Scientist: The target is CcmA, a cell shape determination protein from Sphingomonas: MENIAGIINESVVVDHDTDLGGIVNGNVTVNPGCLLRLGGIVGGDVILQPGARLHMTGILNGRVVHV

The starting binder is an antibody Fv: VH: QVQLVQSGAEVKKPGSSVKVSCKASGGSFSVYIHGWVRQAPGQGLEWVGSVIPIVEMRNYARKFQGRVTITADKSSNIAYMELTSLRFEDTAVYYCARVEFDYFSYDSPLRGYAFSVWGQGTTVTVSS VL: QSALTQPPSASGSPGQSVTISCTGTYNDVEDENYVSWYQQHAGKVPKLMIFEVNKRPSGVPDRFSGSKSGNTASLTVSGLQAEDEADYYCSSYIPRRNIVVFGGGTKLTVL

Where do they meet?

Colleague: On a patch rich in glycine and isoleucine, mostly in loops. I prefix the binder's heavy and light chain residues with H: and L:, leave target residues bare, and number sequentially along each chain. The heavy chain covers I7, I23 and I41, the light chain lies along H55 to L60, and both reach I59. All structures and outcomes here come from computer prediction, with no laboratory measurement behind them.

Scientist: H:I54 rests on I7 and I23 and makes a backbone hydrogen bond to N25. H:Y103 touches the same isoleucines and pairs backbones with G6. What does H:I54L+H:Y103S do to the interaction?

Colleague: It is predicted to loosen it, so the starting design remains the baseline. Leucine keeps only I23, serine merely grazes the target, and both hydrogen bonds disappear. Either change could be responsible.

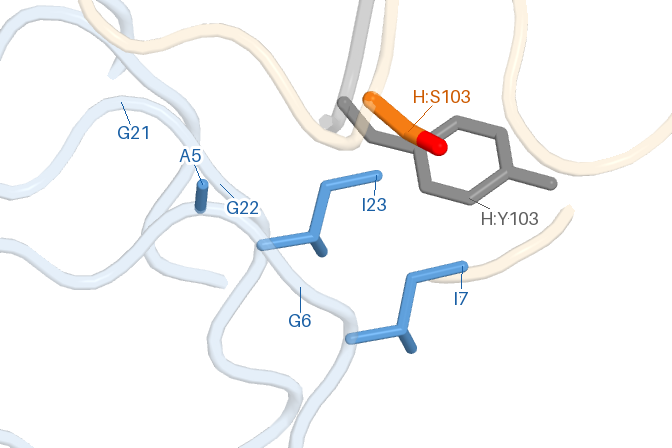
H:Y103S near G6, I7 and I23, with the old side chain gray, the new one orange and target residues blue. Each close-up shows one of several predicted models, with close polar atoms joined by dashes; the discussion ignores those that don't recur across predictions.

Scientist: In CDR-H3, H:L110 lies against I41, G58 and I59, while H:S116 has no steady contact. Does H:L110T+H:S116T improve recognition?

Colleague: Yes, predicted recognition improves, and this becomes the baseline. H:T110 only brushes G39 and I59, H:T116 stays off the target, and H:Y106 trades D19 for A5. These contacts don't explain the gain.

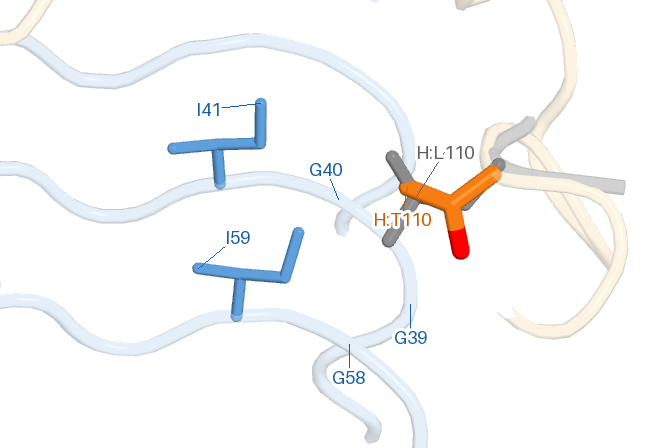
H:L110T beside G39, I41, G58 and I59.

Scientist: H:P109 sits on G21 and G39, and L:Y93, in CDR-L3, on I59. Is H:P109T+L:Y93I predicted to improve on the baseline?

Colleague: No, it is a step backward. Threonine hardly reaches G39 and isoleucine loses I59. L:D31 gains a hydrogen bond to the M56 backbone, but that apparently cannot offset the thinner packing.

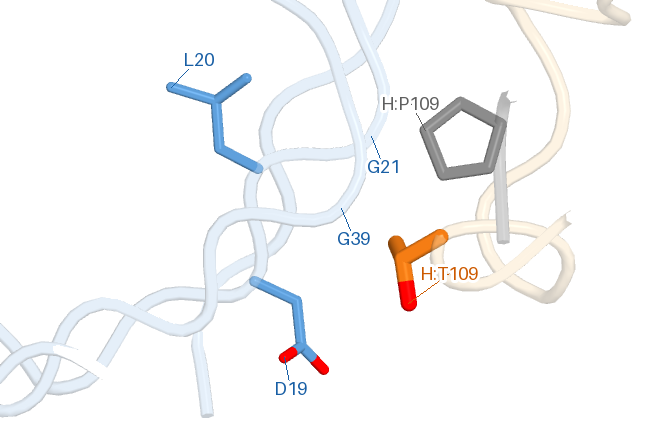
H:P109T near G21 and G39, with the old binder laid onto the new pose.

Scientist: H:I33 in CDR-H1 contacts I59, and L:Y34 in CDR-L1 contacts T57. Say what H:I33R+L:Y34F does.

Colleague: It greatly loosens the modelled interaction. Arginine just skims I59, phenylalanine leaves T57, and the binder shifts, losing the G6 hydrogen bond. A long, charged side chain probably suits nonpolar I59 poorly, though the changes aren't separated.

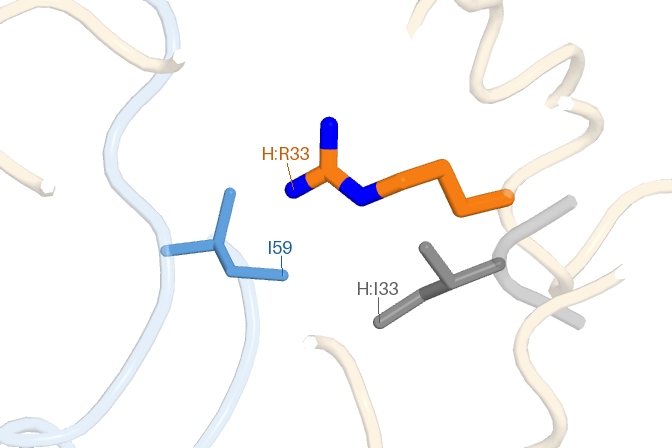
H:I33R next to I59.

Scientist: H:Y106 lies along N3, I4 and A5, and L:E32 touches T57. Does H:Y106I+L:E32Y give better recognition?

Colleague: No, predicted recognition is far worse. Isoleucine contacts N3 and D19, while the new tyrosine finds no steady partner. L:P95 also loses T57, and L:N98 its bond to L60, so a weakened light chain edge may contribute.

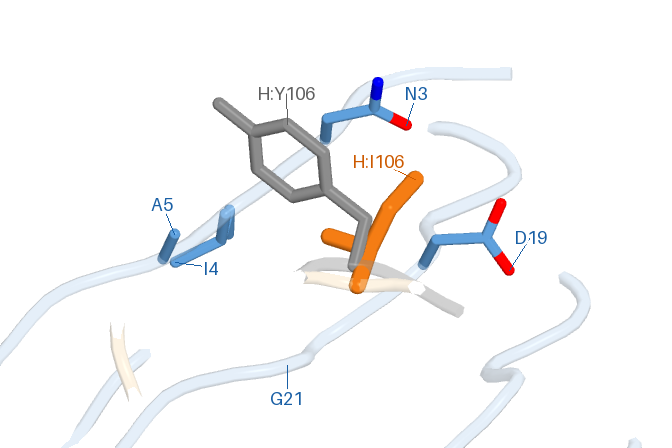
H:Y106I with N3, I4, A5 and D19.

Scientist: Take H:Y103V alone, replacing the tyrosine that bonds to G6 and covers I7 and I23. Is that expected to be an improvement?

Colleague: No, a large step backward. Valine contacts I41 instead, the pose moves, and the hydrogen bonds to G6 and N25 go. Valine branches close to the backbone and may disfavor the loop shape that pairs with G6.

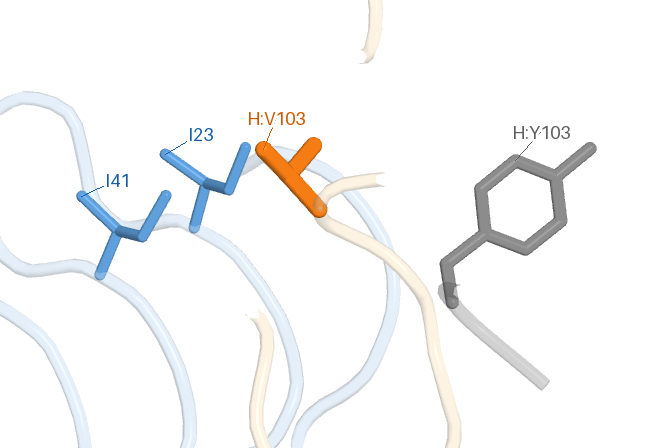
H:Y103V near I23 and I41, with the old binder laid onto the new pose.

Scientist: Its neighbor H:F104 only grazes A5. How does H:F104N affect the interaction?

Colleague: It tightens the predicted interaction and joins the baseline. Asparagine lightly touches A5 and G6, and H:Y106 loses A5, so the contacts offer no clear reason. Perhaps a small polar residue suits a position where a large hydrophobic ring has little target surface to cover.

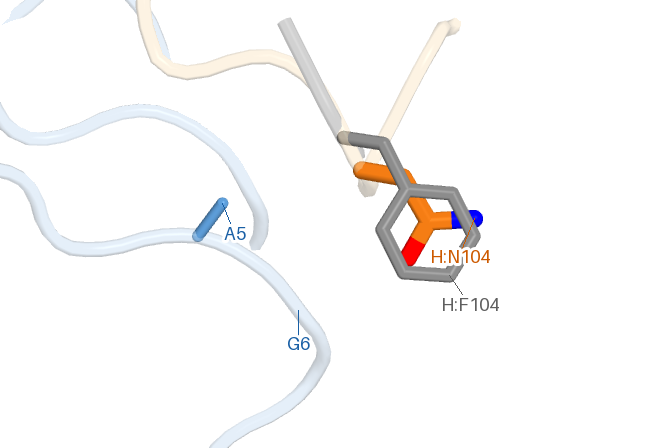
H:F104N beside A5 and G6.

Scientist: Does L:Y93T, replacing the ring against I59, improve recognition?

Colleague: No, computed recognition worsens. Threonine makes no lasting contact, although L:D31 picks up M56. As this is a single change, it suggests that the tyrosine's reach to I59 matters.

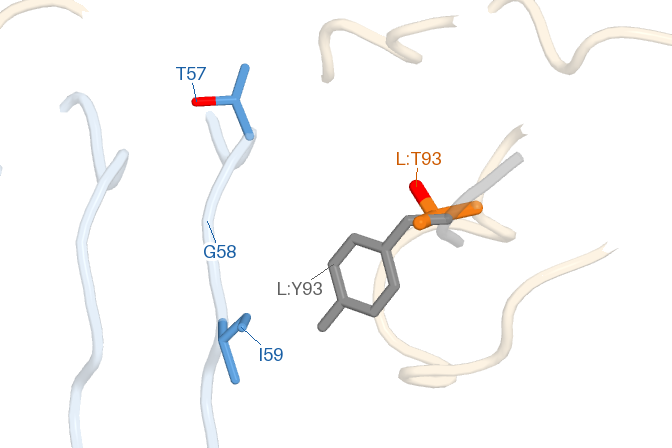
L:Y93T with T57, G58 and I59.

Scientist: H:I52, in CDR-H2, nestles against I41 and I59. Is H:I52D predicted to beat the baseline?

Colleague: No, it falls far behind. The binder cannot be placed reliably, so there are no new contacts to interpret. Burying a negative charge against two isoleucines is probably costly.

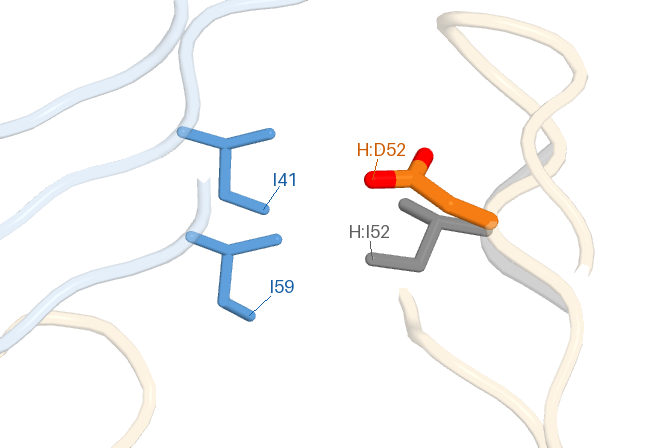
H:I52D near I41 and I59, with the variant laid onto the earlier design's pose.

Scientist: H:F101 spans G22, I23, G40 and I41, and L:N98 hydrogen bonds to the L60 backbone. What does H:F101M+L:N98F do?

Colleague: It is predicted to loosen the interaction considerably. Methionine retains only I41, and L:F98 leans on L60 without the hydrogen bond. Glycines leave their backbone accessible to a flat ring, which flexible methionine may cover less well, but the lost bond could matter too.

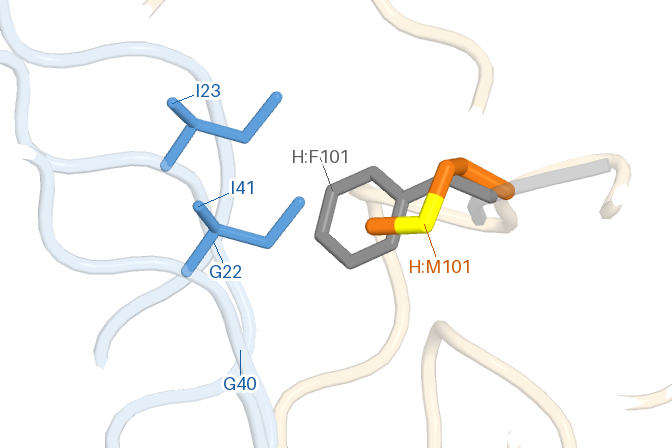
H:F101M among G22, I23, G40 and I41.

Scientist: H:S105 brushes A5, G21 and G22, and L:Y93 still rests on I59. Does H:S105T+L:Y93Q confer better recognition?

Colleague: No, modelled recognition worsens. Threonine keeps the same faint contacts, while glutamine exchanges I59 for a hydrogen bond to the G58 backbone. L:D31 and L:R96 also gain bonds to the target backbone. Those additions seem not to replace the ring's packing.

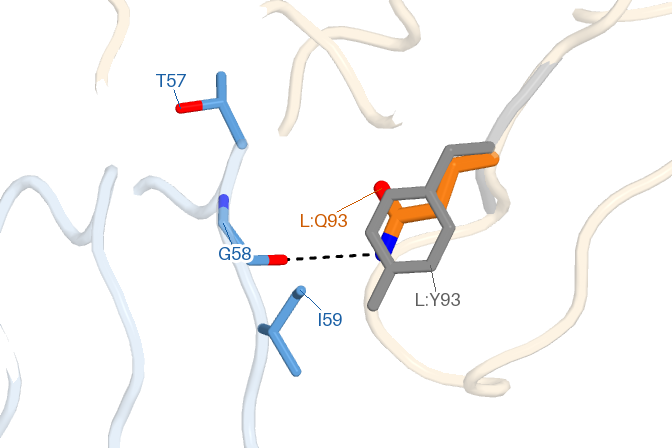
L:Y93Q beside T57, G58 and I59.

Scientist: Consider H:Y103P+L:N98K. The tyrosine holds G6, I7 and I23, and the asparagine bonds to L60. Is this variant predicted to be an improvement?

Colleague: Yes, and it becomes the baseline. Proline preserves all three contacts, including the G6 backbone bond that the serine and valine variants lose. Having no amide hydrogen, it must accept that bond through its carbonyl. Loop shape may therefore matter more here than an aromatic ring. Lysine reaches the backbone of N61 and G62, and either change could supply the gain.

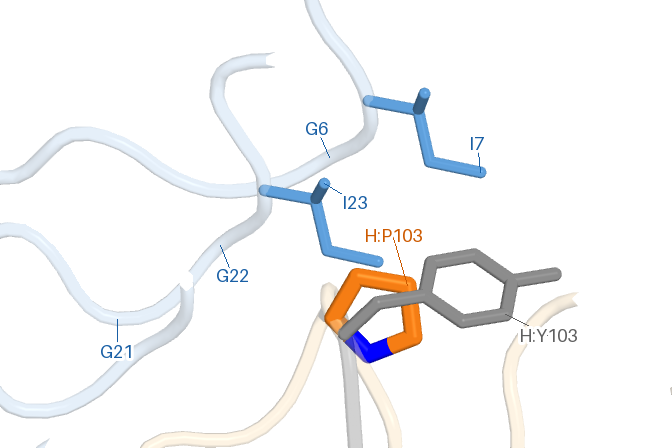
H:Y103P with G6, I7 and I23.

Scientist: H:Y113 and L:Y93 both press on I59. Say what H:Y113G+L:Y93M does to the interaction.

Colleague: It loosens it in the prediction. Glycine makes no steady contact, although methionine lies against G58 and I59. Removing two rings probably leaves I59 less well enclosed, but their separate shares are unknown.

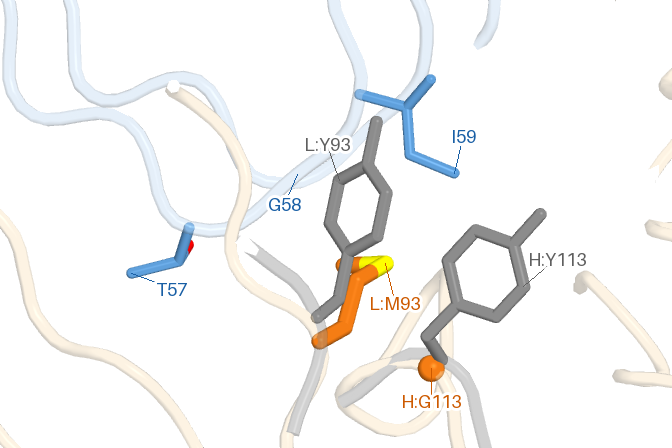
L:Y93M and H:Y113G around T57, G58 and I59.

Scientist: L:Y34 sits against T57. Does L:Y34H improve recognition?

Colleague: No, predicted recognition is about the same, and the baseline keeps tyrosine. Histidine only skims T57, and H:F101 loses G22. Close packing at this light chain position appears dispensable.

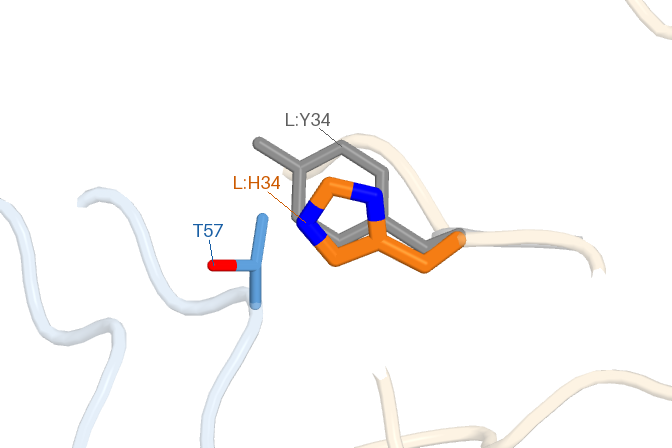
L:Y34H next to T57.

Scientist: H:V55, in CDR-H2, touches N25, I41 and G43, with a backbone hydrogen bond to N61. Is H:V55S expected to improve on the baseline?

Colleague: No, it is a large step backward. Serine hydrogen bonds to N25 but gives up the other contacts, and H:P103 loses I7 and I23. Valine's nonpolar bulk may help seat both heavy chain loops.

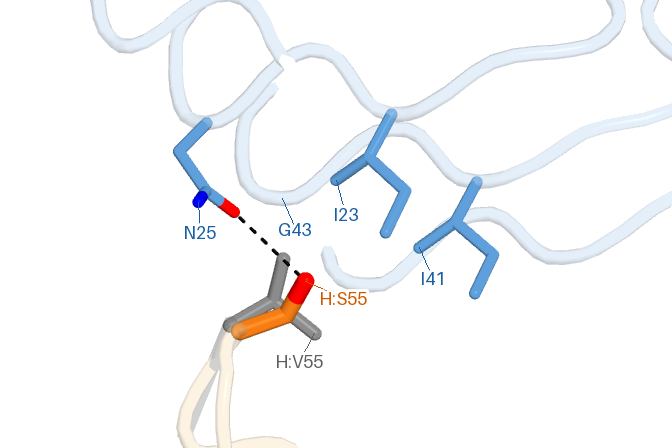
H:V55S among I23, N25, I41 and G43.

Scientist: In this baseline, H:I52 rests on I59. What does H:I52R do to the interaction?

Colleague: It greatly loosens the computed interaction, and no reliable pose emerges. Since aspartate fares similarly, this hydrophobic spot probably tolerates neither charge, and arginine may also be too large.

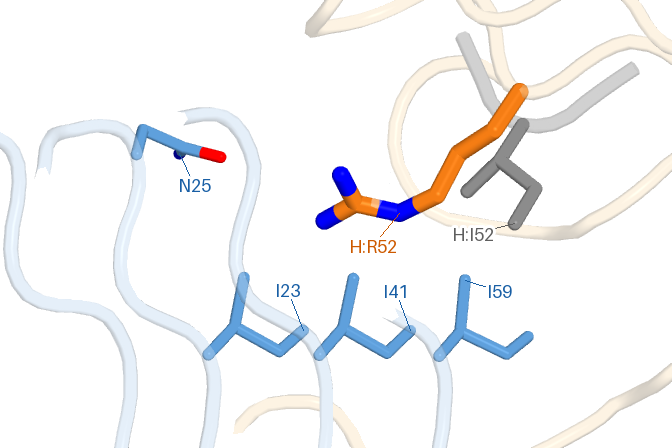
H:I52R near I23, N25, I41 and I59.

Scientist: Which design is best overall?

Colleague: The one carrying H:Y103P+H:F104N+H:L110T+H:S116T+L:N98K. It is predicted to be far better than the start, with a confidently modelled interface: VH: QVQLVQSGAEVKKPGSSVKVSCKASGGSFSVYIHGWVRQAPGQGLEWVGSVIPIVEMRNYARKFQGRVTITADKSSNIAYMELTSLRFEDTAVYYCARVEFDPNSYDSPTRGYAFTVWGQGTTVTVSS VL: QSALTQPPSASGSPGQSVTISCTGTYNDVEDENYVSWYQQHAGKVPKLMIFEVNKRPSGVPDRFSGSKSGNTASLTVSGLQAEDEADYYCSSYIPRRKIVVFGGGTKLTVL

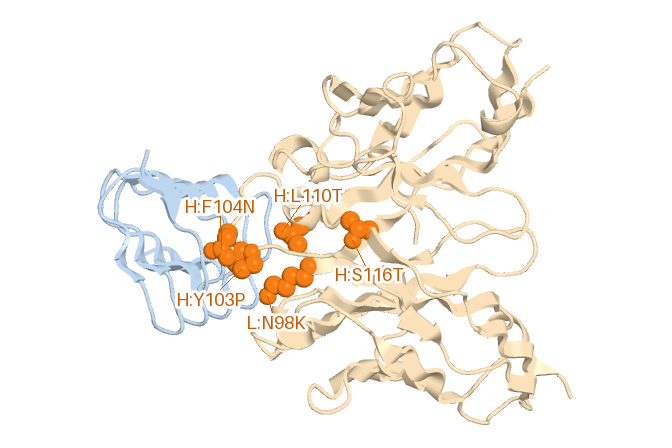
The whole final complex, with the target pale blue, the binder pale orange and side chains that differ from the start as orange spheres.

Scientist: What does this target want from a binder?

Colleague: The predictions favor nonpolar cover for its isoleucines. In CDR-H2, that means aliphatic side chains at H:I52 and H:V55, and probably H:I54. They also favor rings at L:Y93 and H:Y113 around I59, and at H:F101 over G22 and G40, though only L:Y93 is changed in isolation.

Around that core, they favor hydrogen bonds to the target backbone, with H:P103 pairing with G6 and L:K98 reaching N61 and G62. Smaller polar residues fit at H:104 and H:110, and L:34 accepts histidine. They argue against charge at H:52 and possibly H:33, serine at H:55, changes that break the G6 pairing, and giving up hydrophobic packing just to add a hydrogen bond.